Designing an antibody Fv against acylphosphatase

The target is acylphosphatase from Obtectomera: MLRLLILTTVANVLRVNSSTTVPITMALKAADFEVFGRVQGVFFRKYTKEQADKLGLRGWCKNTAQGTVLGHMQGPSDKVETMIHWLKTTGSPSSKIDKAEFRNQKDITEYTFENFSILRD

The starting Fv, with VH and VL each numbered sequentially: VH: QVQLVQSGAEVKKPGASVKVSCKASGYDFLYSFLHWVRQAPGQGLEWMGRILPKYGFTKYAPRLQDRVTMTRDTSTSTVYMELSSLRSEDTAVYYCAREVPEGLGYWGQGTTVTVSS VL: DVVMTQSPLSLPVTLGQPASISCKSSQSLVNSGGRTQLNWFQQRPGQSPRRLIYWASNRASGVPDRFSGSGSGTDFTLKISRVEAEDVGVYYCMQSYELPRTFGQGTRLEIK

Predicted starting complex, target first:
């Protein structure tokens, strides 16, 4: 069981990489997030997009009627983890983060968004 | 394998509405924008709008936003485009297309909508 | 809105000869990450559009190597090195830099 799972994981990474120039060591991850606190009216979405662009992440973020920032991110696993930390601890300079929740974390084989965008009504 | 399969041709009278479906398979339906583009006979392509199926977030072309509605059914992986108050100039082939990082990478087969009295 | 202008609108070509289609945008299509958000589509008679070129110069999977794209910023070119009978159709450029997405008027390629 363990040997088969390890070989299957390595084989899948190798097969994905054999058709592109993407490095073999690059594993893509997706996550949904929601950030609570004083996070609207403080440029939170702007700084989230700037951080995402710096990390090479794709997806989107949006203000909700409940006063949170909701979003989705896709990218290399280590960059997604860096963003998770940033969303928990940093945010925009004027924000006050009470908590950040993360849902639907999964491995993905391809990006589904052109960039990281701010969704406005 | 990515597929976008659209509903069949429609004939409508001016003032009516039409609802075209696009059933998606072979990709992460919830987390990919699906776009609608139309083409009047002998004319070029016109972007109508897009929807994100996970939450139903939409953005419409300003020229059409008063008449177009895009919805989805996540249980059937299907997106709908409804155009109301039809006019003869709405006669066109209507396409759905999936957004990928490289633009509109996959297109449905098209749905002909004819508006005639 | 970004205006996309194609030329020529009609392009009669002899089989086996090269063809060239120009597309100009009203503003730069280079995003903050340096990616040029310009696509080329082929529409054969009676068919859906098919992506040929993405990011101005990358051939989509399954597209013959006689098709090439070039350009950056606002000026773009699609070339067919040797036109074949199956290349008959209408060619569109499209920008994906912003919403609304906008297309060129189309270039009808015909064998003369």
């Amino acid at each position: 069981m363990l040997r088969l799972l390890i070989l299957t994981t390595v084989a899948n990474v190798l097969r994905v990489n054999s058709s592109t120039t993407v490095p073999i060591t690059m594993a893509l991850k997706a996550a949904d997030f929601e950030v609570f606190g004083r996070v609207q009216g403080v440029f939170f979405r702007k700084y989230t997009k700037e951080q995402a662009d710096k990390l090479g992440l794709r997806g989107w973020c949006k203000n909700t009627a409940q006063g949170t920032v909701l979003g989705h991110m896709q990218g290399p696993s280590d960059k997604v983890e860096t963003m998770i930390h940033w969303l928990k601890t940093t945010g925009s300079p004027s924000s006050k983060i009470d908590k950040a929740e993360f849902r639907n974390q999964k491995d993905i084989t391809e990006y589904t968004f052109e960039n990281f965008s701010i969704l406005r009504d | 394998q990515v597929q976008l399969v659209q509903s069949g041709a429609e004939v409508k009278k001016p003032g009516a509405s039409v609802k075209v479906s696009c059933k998606a398979s072979g990709y992460d339906f919830l987390y990919s924008f699906l776009h609608w583009v139309r083409q009047a006979p002998g004319q070029g392509l016109e972007w109508m709008g897009r929807i994100l199926p996970k939450y139903g977030f939409t953005k419409y072309a300003p020229r059409l936003q008063d008449r177009v509605t895009m919805t989805r059914d996540t249980s059937t992986s299907t997106v709908y485009m409804e155009l109301s108050s039809l006019r003869s100039e709405d006669t066109a082939v209507y396409y759905c297309a999936r957004e990928v990082p490289e633009g509109l990478g996959y297109w449905g087969q098209g749905t002909t909508v004819t508006v005639s009295s | 809105d970004v205006v996309m202008t194609q030329s020529p609108l009609s392009l009669p070509v002899t089989l086996g000869q090269p063809a060239s289609i120009s597309c100009k945008s009203s503003q730069s299509l280079v995003n903050s990450g340096g990616r040029t958000q310009l696509n080329w589509f082929q529409q054969r008679p009676g068919q859906s559009p098919r992506r040929l070129i993405y990011w101005a110069s990358n051939r989509a999977s399954g597209v013959p190597d006689r098709f090439s794209g070039s350009g950056s910023g606002t000026d773009f070119t699609l070339k067919i090195s040797r036109v074949e009978a199956e290349d008959v159709g209408v060619y569109y450029c499209m920008q994906s830099y912003e919403l609304p997405r906008t297309f060129g008027q189309g270039t009808r390629l015909e064998i003369k």

All structures and binding effects described here are computed predictions, not measurements.

1. What does VH Tyr31Leu + Arg98Met do to the starting template? The variant is a poorer predicted binder. In the template, VH Tyr31 hydrogen-bonds to target Asp32 and rests against His72 and Phe113, while VH Arg98 forms a salt bridge with target Glu110. Neither hydrophobic replacement can supply those polar interactions, which may explain the loss, but the variant cannot be placed reliably on the target.

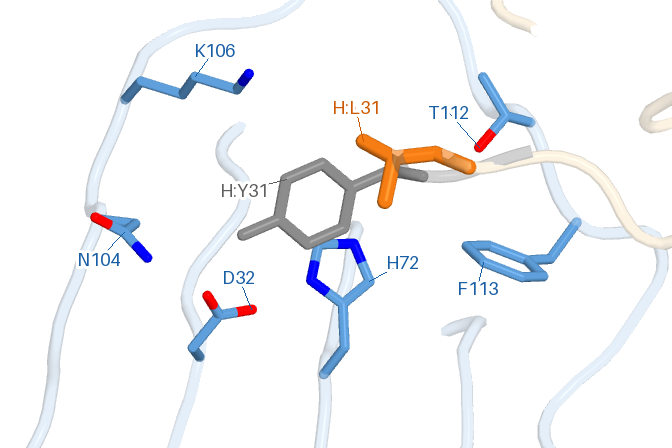
VH Tyr31Leu, with the old side chain in gray, the new one in orange, and target residues including Asp32, His72 and Phe113 in blue. Throughout, dashed lines are the polar contacts of just the one model drawn; only those that persist from model to model count as bonds in the text.

2. How does VH Ser32Asn + Phe33His + Phe57Pro with VL Ser32Asp fare? It comes out far behind in the prediction. Both serines only graze the target, but VH Phe33 and Phe57 together cover target Trp60, Lys62, Phe113 and Leu119. Giving up that hydrophobic cover is a plausible cause, although no dependable model of the new complex emerges.

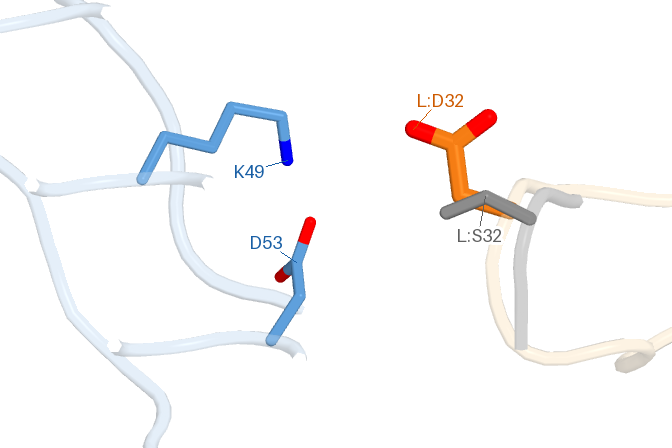
VL Ser32Asp near target Lys49 and Asp53, with the variant laid onto the template's pose.

3. What about VH Tyr31Phe + Ser32Leu + Phe57Ile with VL Ser32Arg? This set is predicted to be strongly deleterious. It removes the VH Tyr31 hydroxyl, a partner for target Asp32, takes away the ring lying against target Trp60, and enlarges both serines. The new binding mode is uncertain, and no single substitution can be blamed.

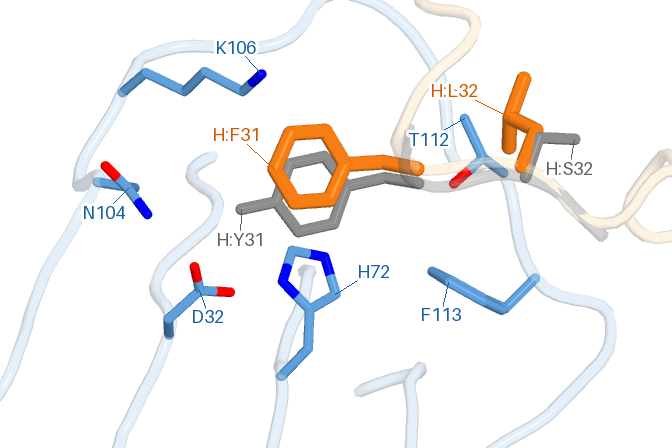
VH Tyr31Phe + Ser32Leu laid onto the template's pose, near target Asp32, His72, Thr112 and Phe113.

4. What happens with VH Tyr31Gln + Phe57Tyr? The modelled interface improves, and this variant becomes the template. VH Gln31 keeps the contacts with target His72, Thr112 and Phe113 but hydrogen-bonds to Trp60 instead of Asp32. VH Tyr57 stays on target Leu119, leaves Trp60 and Lys62, and hydrogen-bonds to Asp121. Together, these polar pairings apparently outweigh the losses, which include a salt bridge from VH Asp28 to target Lys106.

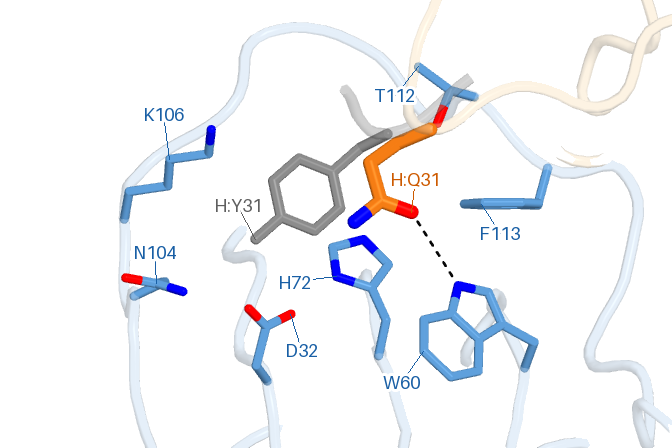
VH Tyr31Gln among target Asp32, Trp60, His72 and Phe113.

5. Does VH Gly103Ser make a difference? It gives a much better predicted binder and is carried forward. The glycine only brushes target Glu114, and the serine has no persistent target contact, so the effect seems indirect, perhaps a stiffening of CDR-H3. VH Gln31 gains a hydrogen bond to target His72, and VH Ser32 and Val100 settle against target Thr112. Meanwhile, VH Pro101 leaves target Tyr111 and VL Arg101 loses its salt bridge to target Glu114.

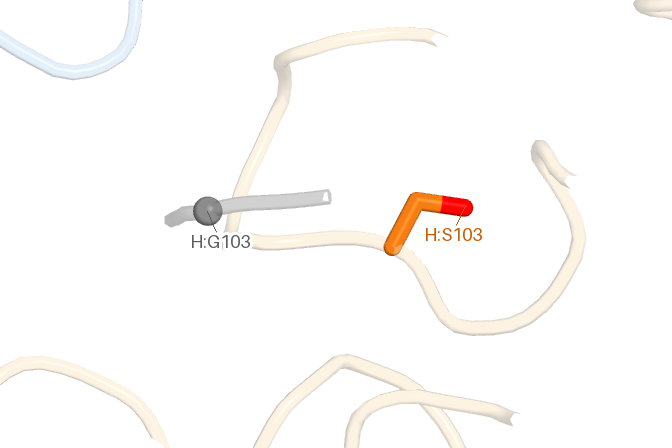
VH Gly103Ser, with the old binder laid onto the new pose and no target residue near enough to draw.

6. How does the new template respond to VL Asn39Phe? The modelled interface deteriorates sharply. The asparagine hardly reaches target Glu114, whereas the phenylalanine presses against it. That glutamate switches its salt bridge from VL Arg51 to VL Arg101 and loses contact with VH Pro101. A bulky nonpolar ring is probably a poor neighbour for the carboxylate.

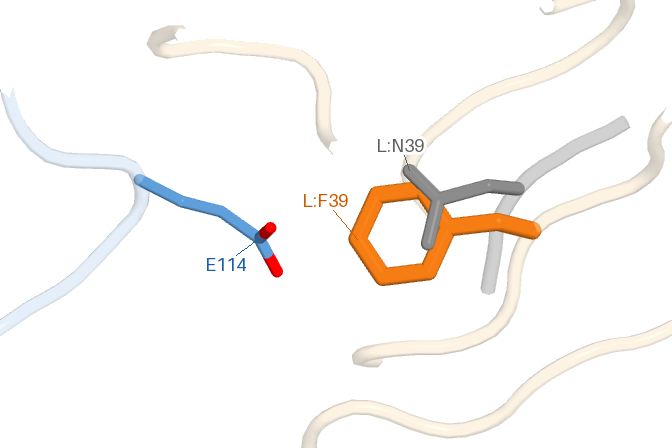
VL Asn39Phe beside target Glu114.

7. What does VH Ser32Asn do on its own? The result is a much poorer predicted binder. The serine hydrogen-bonds to the backbone of target Thr112; the asparagine still touches that residue but loses the bond. The Fv shifts, and the salt bridge from VL Arg51 to target Glu114 goes too. This spot seems sized for a small hydroxyl side chain.

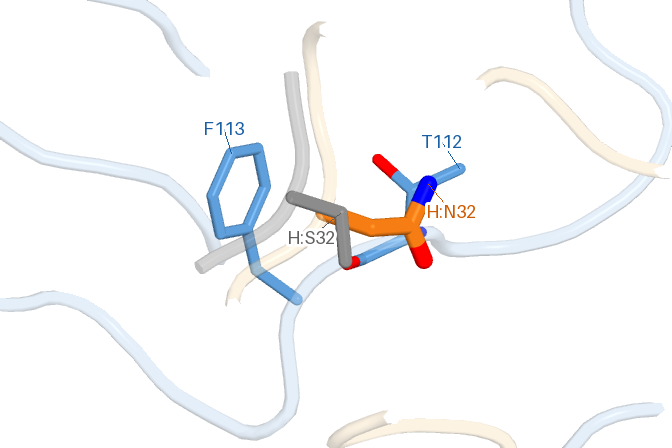
VH Ser32Asn next to target Thr112 and Phe113.

8. Where does VH Gln31Asn + Ser32His + Phe33Leu with VL Trp55Gln land? Far behind the template in the prediction. VH Asn31 lacks glutamine's hydrogen bonds to target Trp60 and His72, and VH His32 lacks serine's bond to the target Thr112 backbone. VH Leu33 keeps target Phe113 but misses Leu119, while VL Gln55 gives up tryptophan's contact with target Arg58. The pose moves, and contacts gained elsewhere evidently do not compensate.

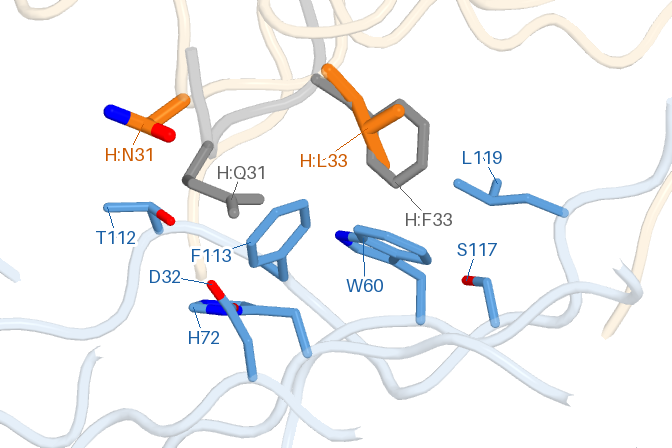
VH Gln31Asn + Phe33Leu with target Trp60, His72, Phe113 and Leu119.

9. What is the effect of VH Gly105Arg with VL Leu99Asp? The pair is predicted to be deleterious. Neither position holds a lasting target contact before or after, so direct contacts do not explain it. The new charges may disturb the loops: VH Glu102 loses its salt bridge to target Arg58, and packing on target Thr112 and Glu114 thins, although VL Arg101 regains its bridge to the latter.

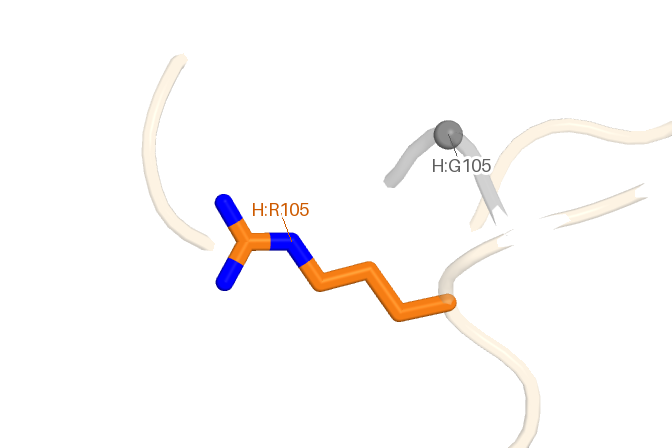
VH Gly105Arg, with the old binder laid onto the new pose and no target residue within drawing range.

10. How does VH Gln31Glu + Val100Asn compare with the template? It is a far poorer predicted binder. VH Glu31 still lies against target His72 and Phe113, but loses the side-chain hydrogen bonds and brings a negative charge close to target Asp32. VH Asn100 only skims target Thr112, where valine makes firm contact. Charge repulsion and lost packing could both contribute.

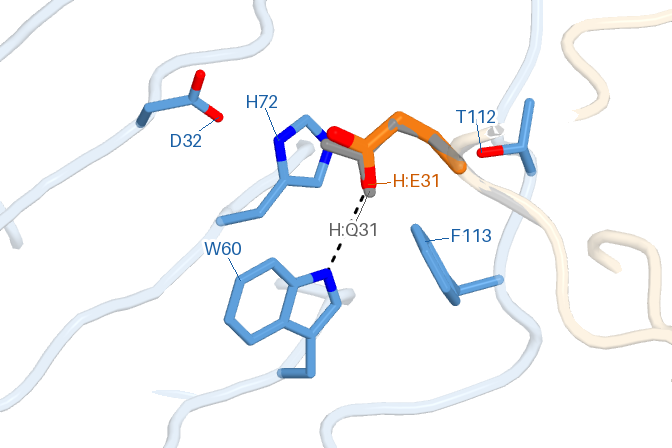
VH Gln31Glu near target Asp32, Trp60 and His72.

11. What comes of adding a hydroxyl through VH Phe33Tyr? The modelled interface deteriorates greatly. The ring stays on target Phe113 and gains a hydrogen bond to Ser117, but leaves Leu119. VH Arg50 loses its own bond to target Ser117, so the tyrosine appears merely to replace an existing hydrogen bond while sacrificing hydrophobic contact.

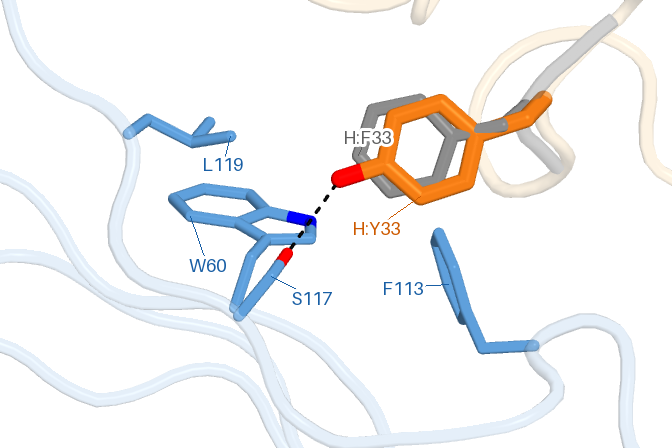
VH Phe33Tyr among target Trp60, Phe113, Ser117 and Leu119.

12. Does VH Gln31Asn + Leu104Ser change the picture? It is predicted to be about neutral, and the template stays. VH Asn31 retains the contacts with target Thr112 and Phe113 but loses those with Trp60 and His72. VH position 104 has no stable target contact either way, and VL Ser96 loses its bond to target Glu114. The glutamine's side-chain hydrogen bonds may therefore be dispensable, unless VH Ser104 offsets their loss.

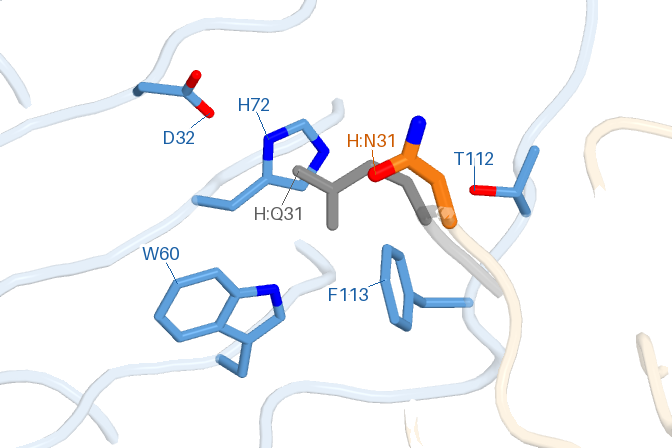
VH Gln31Asn with target Trp60, His72, Thr112 and Phe113.

13. What follows from VH Tyr57Gln? The variant falls far behind in the prediction. In the current template, the tyrosine lies across target Leu119 and Arg120 and hydrogen-bonds to the Arg120 backbone. Glutamine keeps only the leucine contact, suggesting that a flexible amide cannot stand in for a broad ring with a well-placed hydroxyl.

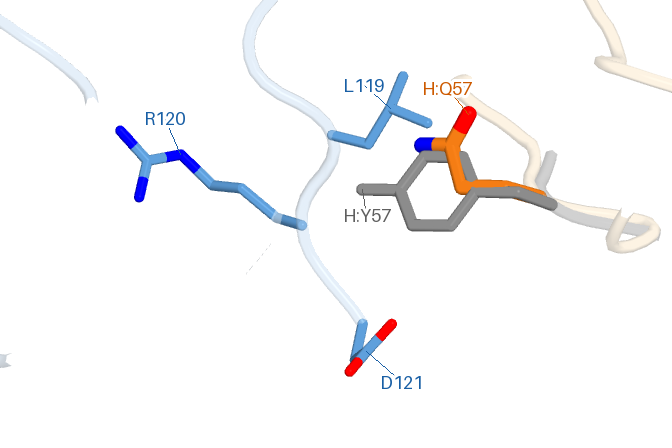
VH Tyr57Gln beside target Leu119, Arg120 and Asp121.

14. And VH Glu99Asp with VL Glu98Asp? The modelled interface holds roughly level, so neither is kept. Either acid at VH position 99 hydrogen-bonds to the backbone of target Glu114 while sitting near its negative charge. VL position 98 makes no sustained target contact. Neighbouring contacts reshuffle, but the shorter side chain leaves the like charges together.

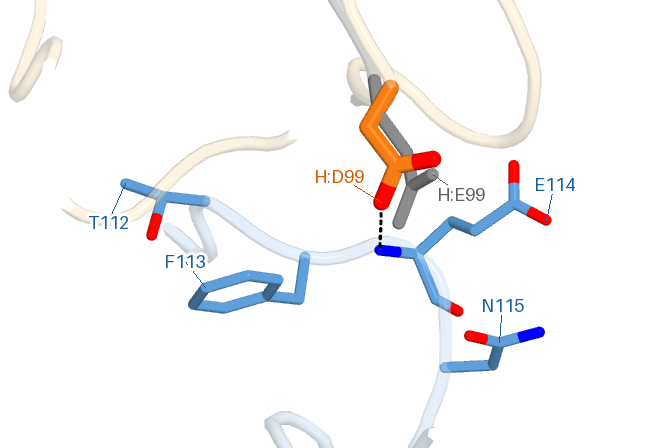
VH Glu99Asp near target Phe113, Glu114 and Asn115.

15. How does VH Glu99Leu + Leu104Ser with VL Gln37Tyr + Asn58Lys fare? It comes out ahead in the prediction and becomes the template. VH Leu99 gives up the backbone bond to target Glu114 but removes the like charge, and VL Arg101 replaces VL Arg51 as that glutamate's salt-bridge partner. VL Tyr37 rests against target Asn115, where glutamine makes a hydrogen bond. VH Ser104 and VL Lys58 have no consistent target contact. Relief of repulsion is a reasonable explanation, but no variant isolates it.

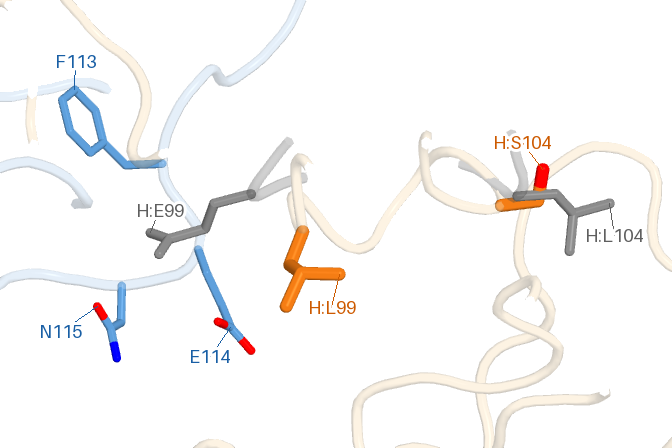
VH Glu99Leu + Leu104Ser with target Phe113, Glu114 and Asn115.

16. What does VH Leu52Asp + Tyr55Phe + Tyr57Arg + Glu102Val bring? It yields a poorer predicted binder. VH Asp52 touches target Leu119 but abandons Trp60 and Phe113, while VH Phe55 extends from target Trp60 to Lys62 and Leu70. VH Arg57 leaves target Leu119 and Arg120 for a salt bridge with Asp121, close to the positive Lys62. VH Val102 trades the salt bridge with target Arg58 for contact with Tyr111. The lost interactions and added repulsion seem to outweigh the gains.

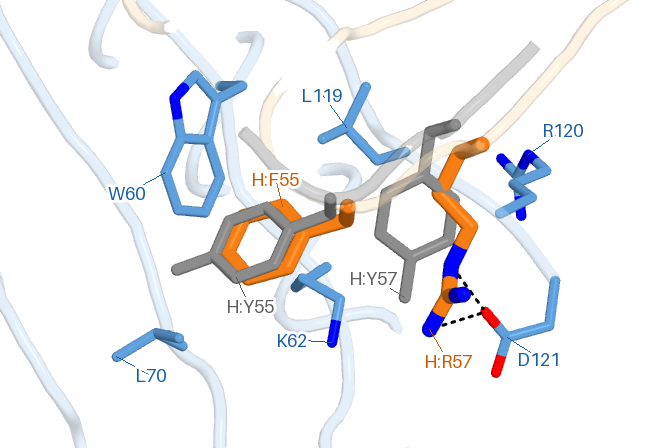
VH Tyr57Arg + Tyr55Phe near target Trp60, Lys62, Leu119 and Asp121.

The best design overall is variant 15, a far better predicted binder than the start, with a confidently modelled interface. It carries VH Tyr31Gln + Phe57Tyr + Glu99Leu + Gly103Ser + Leu104Ser and VL Gln37Tyr + Asn58Lys.

Its sequence: VH: QVQLVQSGAEVKKPGASVKVSCKASGYDFLQSFLHWVRQAPGQGLEWMGRILPKYGYTKYAPRLQDRVTMTRDTSTSTVYMELSSLRSEDTAVYYCARLVPESSGYWGQGTTVTVSS VL: DVVMTQSPLSLPVTLGQPASISCKSSQSLVNSGGRTYLNWFQQRPGQSPRRLIYWASKRASGVPDRFSGSGSGTDFTLKISRVEAEDVGVYYCMQSYELPRTFGQGTRLEIK

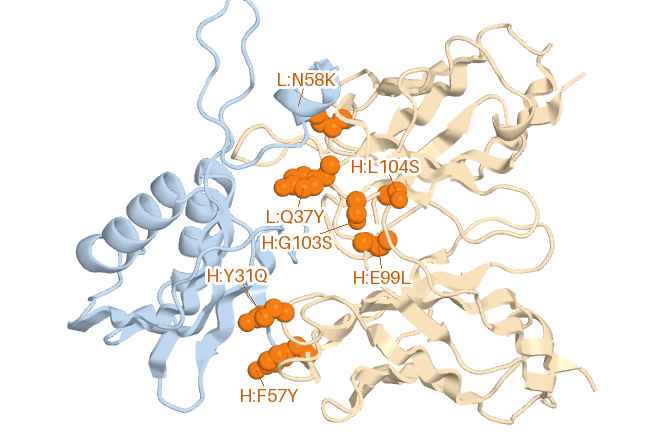
The final complex, with the target in pale blue, the binder in pale orange, and side chains that differ from the start as orange spheres.

For this target, the predictions favor hydrophobic cover over its Trp60, Phe113 and Leu119, supplied by VH Phe33, Leu52, Tyr55 and Tyr57. Phenylalanine is strongly preferred to tyrosine at VH 33, and tyrosine to glutamine at VH 57. Beside that patch, they favor a neutral amide at VH 31, a small serine at VH 32 to bond with the target Thr112 backbone, and VH Val100 against target Tyr111 to Phe113. Serine at VH 103 brings a large predicted gain without a lasting contact of its own.

The target's charged residues are best met by complementary partners in the models: VL Arg101 and Ser96 for target Glu114, and VH Glu102 for target Arg58. The best design also drops the acid at VH 99 and sets VL Tyr37 against target Asn115, though their separate contributions are unknown. The predictions disfavor a bulky ring at VL 39 and a larger residue at VH 32. Less certainly, because these come with other substitutions, they also disfavor acids at VH 31 and 52, where the charge would sit beside target Asp32 or the hydrophobic patch.